The binder covers a largely nonpolar surface of a cyclase from Actinomycetota, formed by a helix, the loops near it and a set of strands bearing aromatic and aliphatic side chains. It is a 78-residue minibinder with two helices and a short C-terminal tail.

Target sequence: MGERVSDETTIAASMDTVWNTITDLEAYPEWAEGMLEVELLTTDDDGYPETARFRVDARVAEVTYVLRYSYDDYDVRWTLVEGETISQLDGAYDLSETDGGTSVRYSLEADVDLPLPGFLKKRAAKQILDQGLRGLKARAEAQA

Starting design: MSNKEKLEKLKEKIADAYEPFMIIYGKVQKTEGLISKSKKGSPEWKKYKKVLKKQLVKLEPLLKELFDLIVMYLGIRQ

Predicted structure:
């Protein structure tokens, strides 16, 4: 139903540095452009975020959504619990070690309940993904 | 104005931008189909290419407005 996009980049930082950058959701307002606030609603038994609310500056309004996270090794997954505008937000980071750092594959499937052509939804999802991947790379490399 | 009202107005702006975009987009798709059915370099092909160029000039600002509104409405920063 939603439009799936993915891309890959190499981050010059350790697996743990990249992992910690991704999972430190409360720090996202420091580096994820437009992110105003992240509230951890629940945490899992290991202390990682399980559900979190995000509030985003959409210029003329603010947008809020809640995601549920799950983890397997160095893989991070999320799905949408609820959102004011979006009807689907499934995402994944898949991390693997490389000679120069960490290879990160970012996958995103997003949808909105508006009668829009698929190519517009896909293009918007791709811009969101590219912006997120660029921000993650910059933040993680600054932490290294 | 409440944030709920701001989001609803943004949704209305998307709907308003969508209609004129889709009208021109439909014309572009039709013209592209005519080009694909004509012999490359023929007078017919050249006429359709000129029509398409004019249609794309009209489409560009409509697409930009619509796309910007969609990205704002999605509000995803992940």
């Amino acid at each position: 139903m939603g439009e799936r996009v993915s891309d890959e980049t190499t981050i010059a930082a350790s697996m743990d540095t990249v992992w910690n950058t991704i999972t430190d959701l409360e720090a996202y307002p420091e580096w994820a452009e437009g992110m105003l606030e992240v509230e951890l609603l629940t945490t899992d038994d290991d202390g990682y975020p399980e559900t979190a609310r995000f509030r985003v500056d959409a210029r003329v309004a603010e947008v809020t959504y809640v995601l549920r996270y799950s983890y397997d090794d160095y893989d991070v997954r999320w799905t949408l619990v609820e959102g004011e505008t979006i009807s689907q937000l499934d995402g994944a980071y898949d991390l693997s070690e490389t000679d120069g750092g960490t290879s990160v594959r970012y996958s995103l499937e997003a949808d909105v309940d508006l009668p829009l052509p698929g190519f517009l939804k896909k293009r918007a999802a791709k811009q969101i993904l590219d912006q997120g991947l660029r921000g993650l790379k910059a933040r993680a490399e600054a932490q290294a | 104005m409440s944030n709920k009202e701001k989001l609803e107005k943004l949704k209305e702006k998307i709907a308003d931008a969508y209609e004129p975009f889709m009208i021109i987009y439909g014309k572009v798709q039709k013209t592209e189909g005519l080009i694909s059915k004509s012999k490359k370099g023929s007078p017919e092909w050249k006429k359709y290419k000129k029509v398409l160029k004019k249609q794309l000039v009209k489409l560009e600002p409509l697409l930009k407005e619509l796309f910007d509104l969609i990205v704002m409405y999605l509000g995803i920063r992940q």

All structures here are predicted, and every effect on binding comes from a model's scoring of the interface rather than from measurement. Each trial mutates the best design so far, called the parent, and is compared with it. Mutations always refer to the binder.

Trial 1, M22→Q/L63→Q/I70→H, is predicted to be strongly deleterious. In the parent, M22 of the first helix rests on target P117, while in the second helix L63 grazes target L120 and R123, and I70 lies against target L116 and L120. The variant cannot be placed reliably on the target. Making these nonpolar side chains more polar plausibly spoils a hydrophobic patch, although their effects cannot be separated.

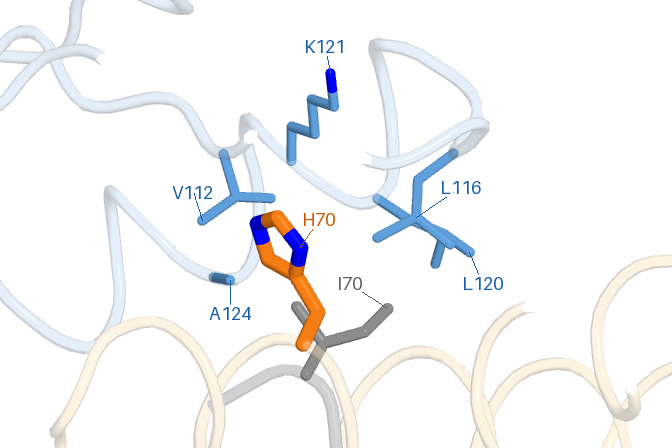
I70→H near target L116, L120 and A124, with the old side chain gray, the new one orange and target residues blue. Throughout, dashed lines are the polar contacts of just the one model drawn; some don't hold up in repeat predictions, and the text doesn't count them.

Trial 2, L10→F/Y18→F/Y73→A, is far inferior by the score, and its binding mode is uncertain. The parent's L10 meets target V60, and its Y18 meets target L116 and P117. Binder Y73, late in the second helix, lies against target T85, V112 and L114. Removing that ring is the most drastic change and a likely, though unisolated, cause.

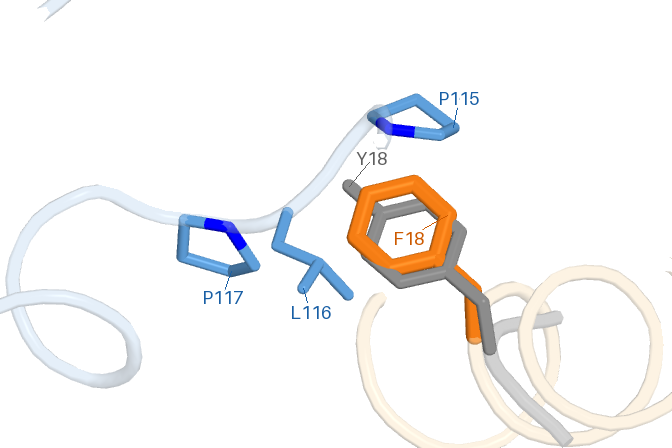
Y18→F beside target P115, L116 and P117.

In trial 3, L7→K/R77→Y is predicted to weaken binding greatly. Binder L7 originally touches target A61, E84 and T85. In the tail, R77 touches target V56 and hydrogen-bonds to target Y65 and the E33 backbone. No dependable complex emerges, so the contacts cannot show which mutation is responsible.

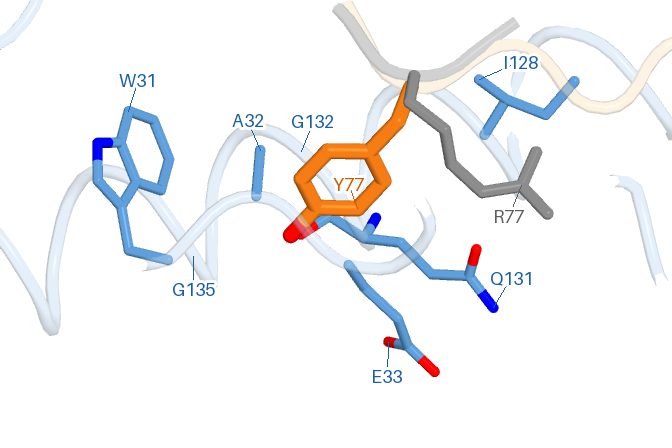
R77→Y among target A32, E33, I128 and Q131.

Trial 4, I14→V/F21→V, is inferior by the score. Both positions lie in the first helix. V14 keeps the contact with target L114 and adds L116, whereas V21 no longer reaches target F119. Binder L66 and I70 also lose target L120. Reduced coverage of the target helix probably outweighs the gains, which include a salt bridge from binder K11 to target D113.

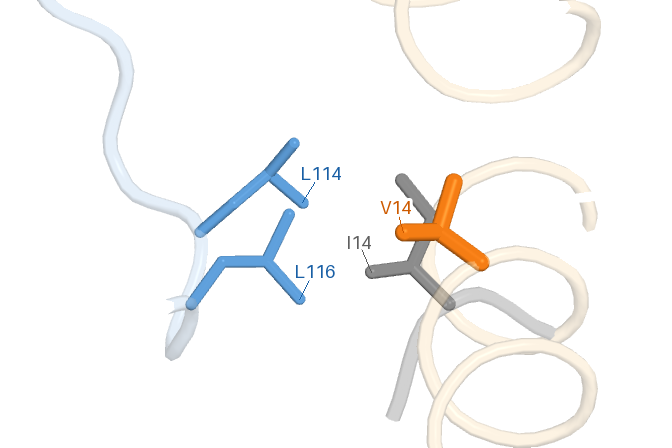
I14→V next to target L114 and L116.

Trial 5, M22→G/L66→F, is predicted to be deleterious. F66 retains target L120 and adds L116, but G22 gives up target P117, and binder Y18 loses target L116. Glycine may destabilize the first helix, or the larger ring may crowd its neighbors.

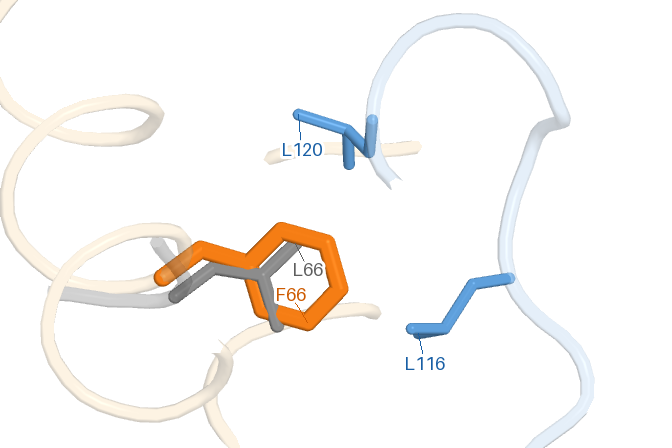
L66→F with target L116 and L120.

In trial 6, Y18→D/I76→V is predicted to be neutral, and the parent is kept. D18 only skims the target loop at L116 and P117, where tyrosine rested. In the tail, V76 meets target I86, L89 and I128 just as isoleucine did. Either both changes are tolerated or their effects offset each other.

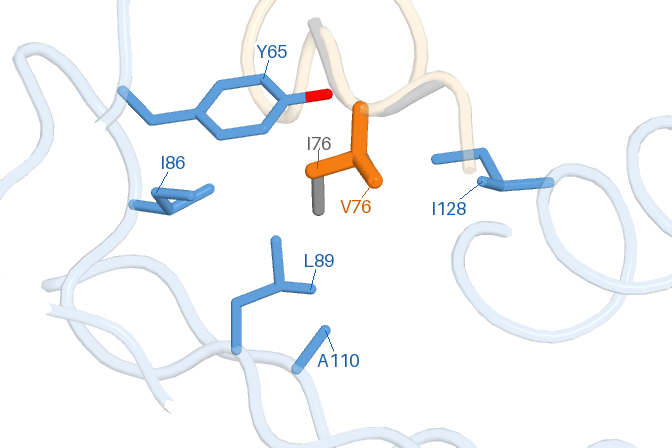
I76→V among target Y65, I86, L89 and I128.

Trial 7, D68→S/I70→M/Y73→I, is far inferior by the score and yields no trustworthy placement. The parent's D68 merely brushes target R59, whereas its I70 and Y73 cover nonpolar target residues including V112, L114, L116 and L120. The changes at 70 and 73 are therefore the likelier causes, suggesting that shape matters here as well as hydrophobicity.

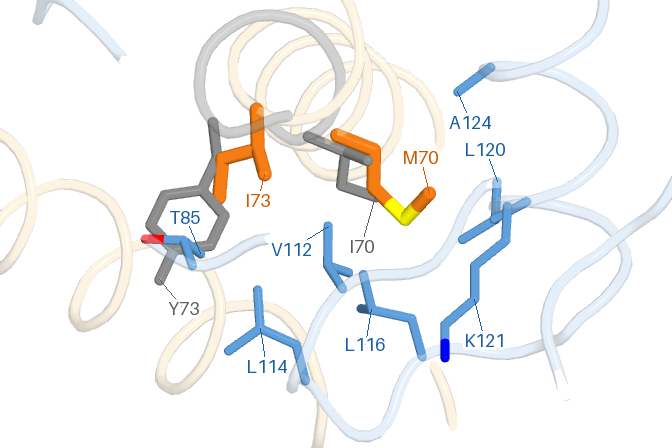
Y73→I and I70→M near target T85, V112, L114, L116 and L120.

Trial 8, Y25→Q/L74→M/I76→V, is predicted to strengthen binding and becomes the parent. At the end of the second helix, M74 keeps leucine's backbone hydrogen bond to target T85 and its contacts with V112 and I128, and also reaches I86. V76 adds target Y65, while Q25 lets go of target F119. Flexible methionine may fit this nonpolar site more closely, but no mutation can be credited alone.

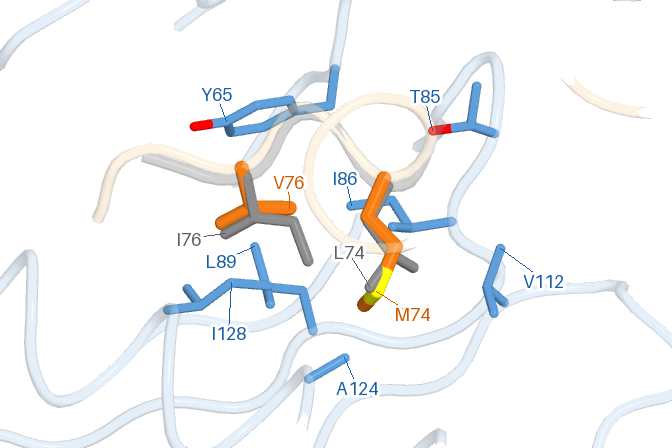
L74→M and I76→V among target Y65, I86, L89, V112 and I128.

Trial 9, M72→Q/Q78→H, is about equal by the score and is not carried forward. Q72 keeps target R59 but loses A58. Like glutamine, the terminal H78 hydrogen-bonds to target Y65 and Y69 and touches F54 and L67. It gains target W78 and loses a backbone hydrogen bond to target Y93. Either polar side chain appears able to pair with the target's tyrosines.

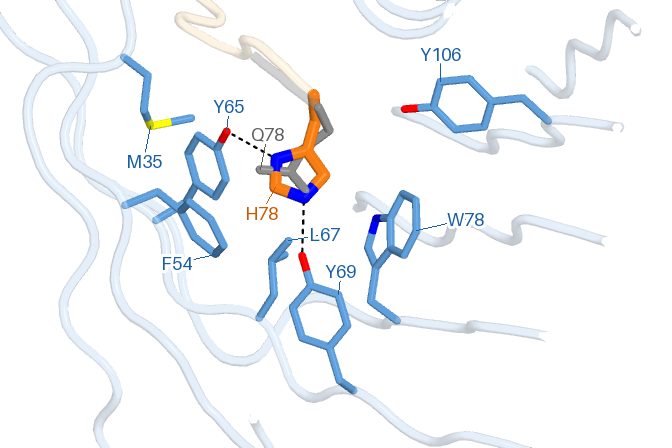
Q78→H surrounded by target F54, Y65, Y69, W78 and Y106.

In trial 10, L66→I/M72→Q/Y73→H is predicted to weaken binding. I66 still meets target L120, and Q72 again loses target A58, as it did in the neutral trial 9. H73 preserves the backbone hydrogen bond to target T85 and the contact with L114, but falls short of V112. The smaller, more polar ring is a plausible cause.

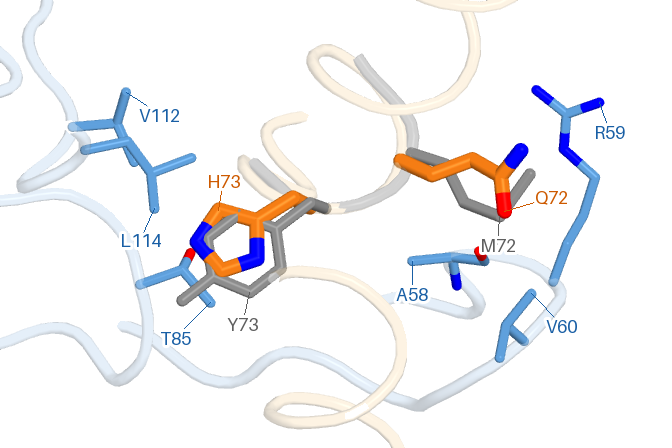
Y73→H and M72→Q near target A58, R59, T85, V112 and L114.

Trial 11, F67→Q/R77→I, is predicted to be beneficial, and both mutations are carried forward. I77 loses arginine's hydrogen bond to the target E33 backbone, keeps target V56 and its own backbone bond to target Y65, and adds target G34 and M35. A branched hydrophobic residue may suit these neighbors better than a charged one. In the second helix, Q67 stays on target R123 and hydrogen-bonds to its backbone, but leaves A124 and Q127. Either mutation could account for the gain.

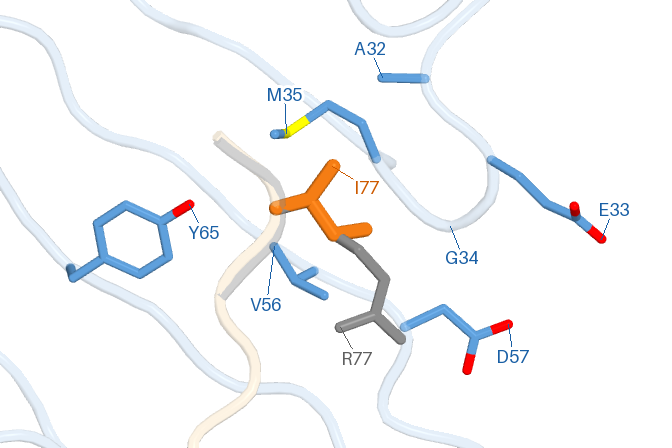
R77→I beside target E33, G34, M35, V56 and Y65.

Trial 12, N3→V/L66→R, is predicted to be severely deleterious, with no reliable arrangement of the complex. Valine lacks the amide of the parent's N3, a residue that hydrogen-bonds to the target E62 backbone. Arginine brings a charge where leucine met target L120. Both are plausible liabilities.

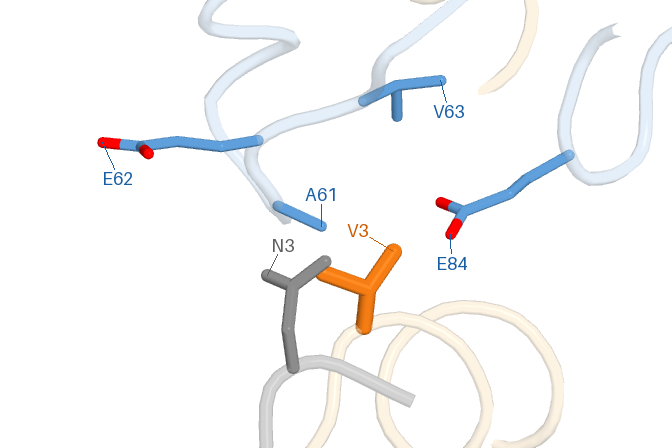
N3→V near target A61, E62, V63 and E84.

Trial 13, Q25→Y/Q67→V, is superior by the score and becomes the parent. The restored Y25 regains target F119, which glutamine did not steadily touch. V67 stays against target R123 without the hydrogen bond, while binder D68 now hydrogen-bonds to target Q127 and binder V71 reaches target I128. The gain may reflect the aromatic pairing, a closer fit of the second helix, or both.

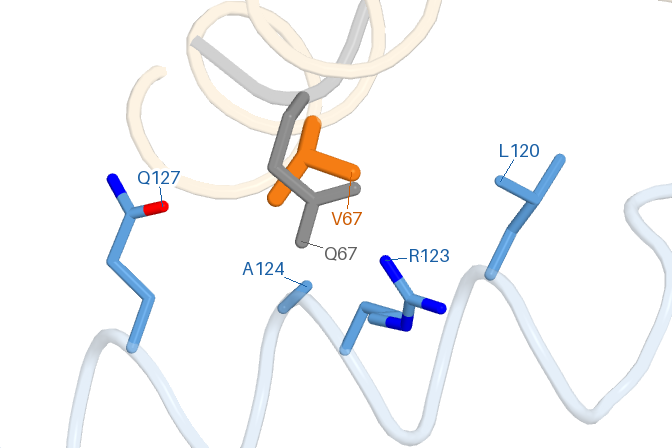
Q67→V facing target L120, R123, A124 and Q127.

In trial 14, L66→Q/Y73→T is predicted to weaken binding sharply. Q66 still touches target L120. T73 keeps the backbone hydrogen bond to target T85 but none of tyrosine's packing against T85, V112 and L114. Binder M74 also loses its bond to target T85, and binder V76 leaves target I86 and L89. The ring at 73 may thus help to seat the adjoining tail.

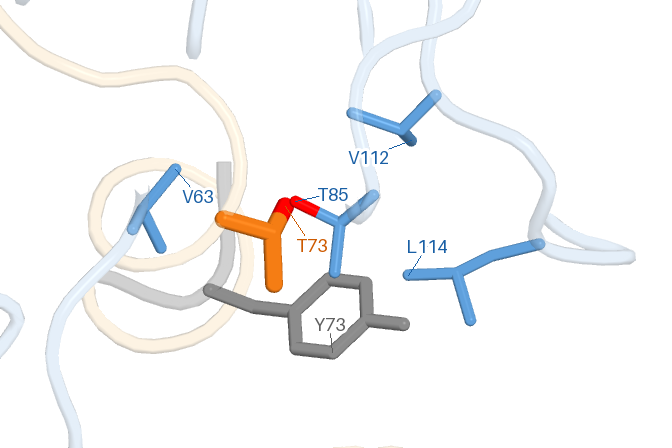
Y73→T with target V63, T85, V112 and L114.

Trial 15, Y18→I/V67→Y, is far inferior by the score. I18 keeps target L116 but exchanges P117 and L120 for P115. Y67 extends to target A124 and Q127 and hydrogen-bonds to Q127 and the R123 backbone, while binder D68 loses its bond to target Q127 and binder I70 leaves target A124. With gains as well as losses, the contacts do not explain so large a decline.

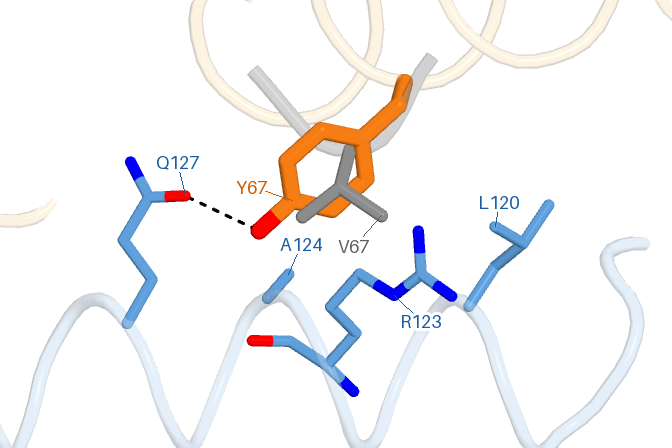
V67→Y alongside target L120, R123, A124 and Q127.

Trial 16, L10→E/Y73→E, is predicted to be deleterious. E10 remains against target V60, but E73 retains only the backbone hydrogen bond to target T85, losing V112 and L114. The missing ring and the placement of carboxylates near nonpolar surface probably both carry a cost.

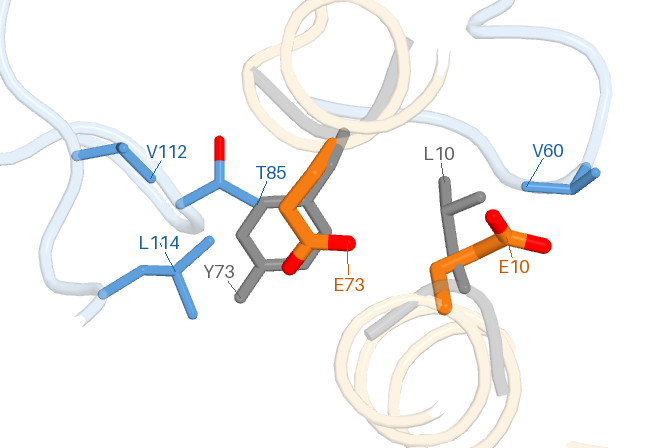
Y73→E and L10→E near target V60, T85, V112 and L114.

In trial 17, N3→Y/Y18→L/G75→F is predicted to weaken binding greatly. Y3 trades the hydrogen bond to target E62 for contact with A61, and L18 only grazes target L116 and L120. F75 presses against target V56 and V63, which glycine scarcely touched, while binder V76 loses target I86. A bulky residue at the start of the tail may distort its path, although the other mutations could contribute.

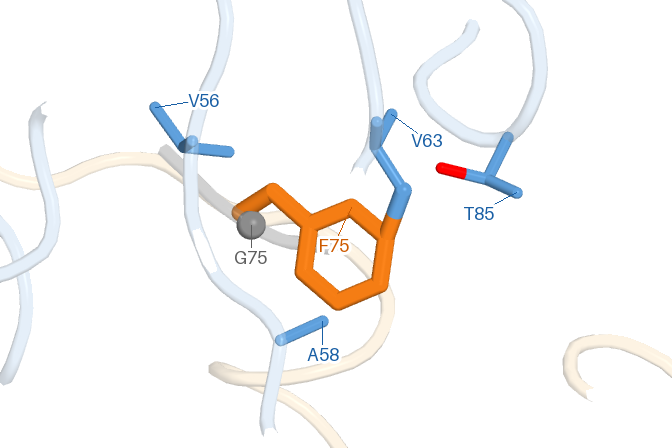
G75→F among target V56, A58, V63 and T85.

The best design overall is that of trial 13, which is far superior to the start by the score and has a confidently predicted interface. Its net mutations are F67→V/L74→M/I76→V/R77→I.

Final design: MSNKEKLEKLKEKIADAYEPFMIIYGKVQKTEGLISKSKKGSPEWKKYKKVLKKQLVKLEPLLKELVDLIVMYMGVIQ

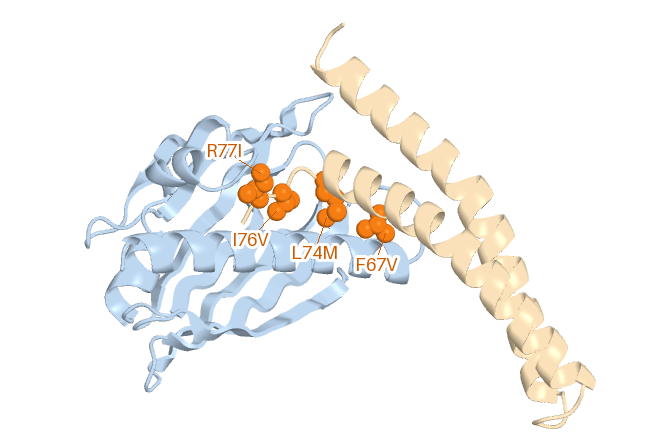
The final complex, with the target pale blue, the binder pale orange and side chains that differ from the start as orange spheres.

Against this target, the predictions favor a binder anchored by the end of its second helix and its tail. They favor tyrosine at 73, against target T85, V112 and L114; every variant replacing it is inferior, though each carries other mutations too. Nonpolar M74 and V76 suit the patch around target I86 and I128, and I77 suits target M35 and V56. Position 78 accepts a hydrogen-bonding glutamine or histidine directed at target Y65 and Y69.

Along the target helix, the favored pattern is aromatic residues at binder 21 and 25 against target F119, aliphatic residues at 66, 70 and 71, and a compact valine at 67. Binder N3 and L7 hold the edge near target A61 and E62. Position 18 is less clear, since aspartate appears in a neutral variant. The predictions argue against shrinking the rings at 21 and 73, placing polar or charged groups at 7, 10, 66 or 70, and adding bulk at 75, all as inferences from combined mutations.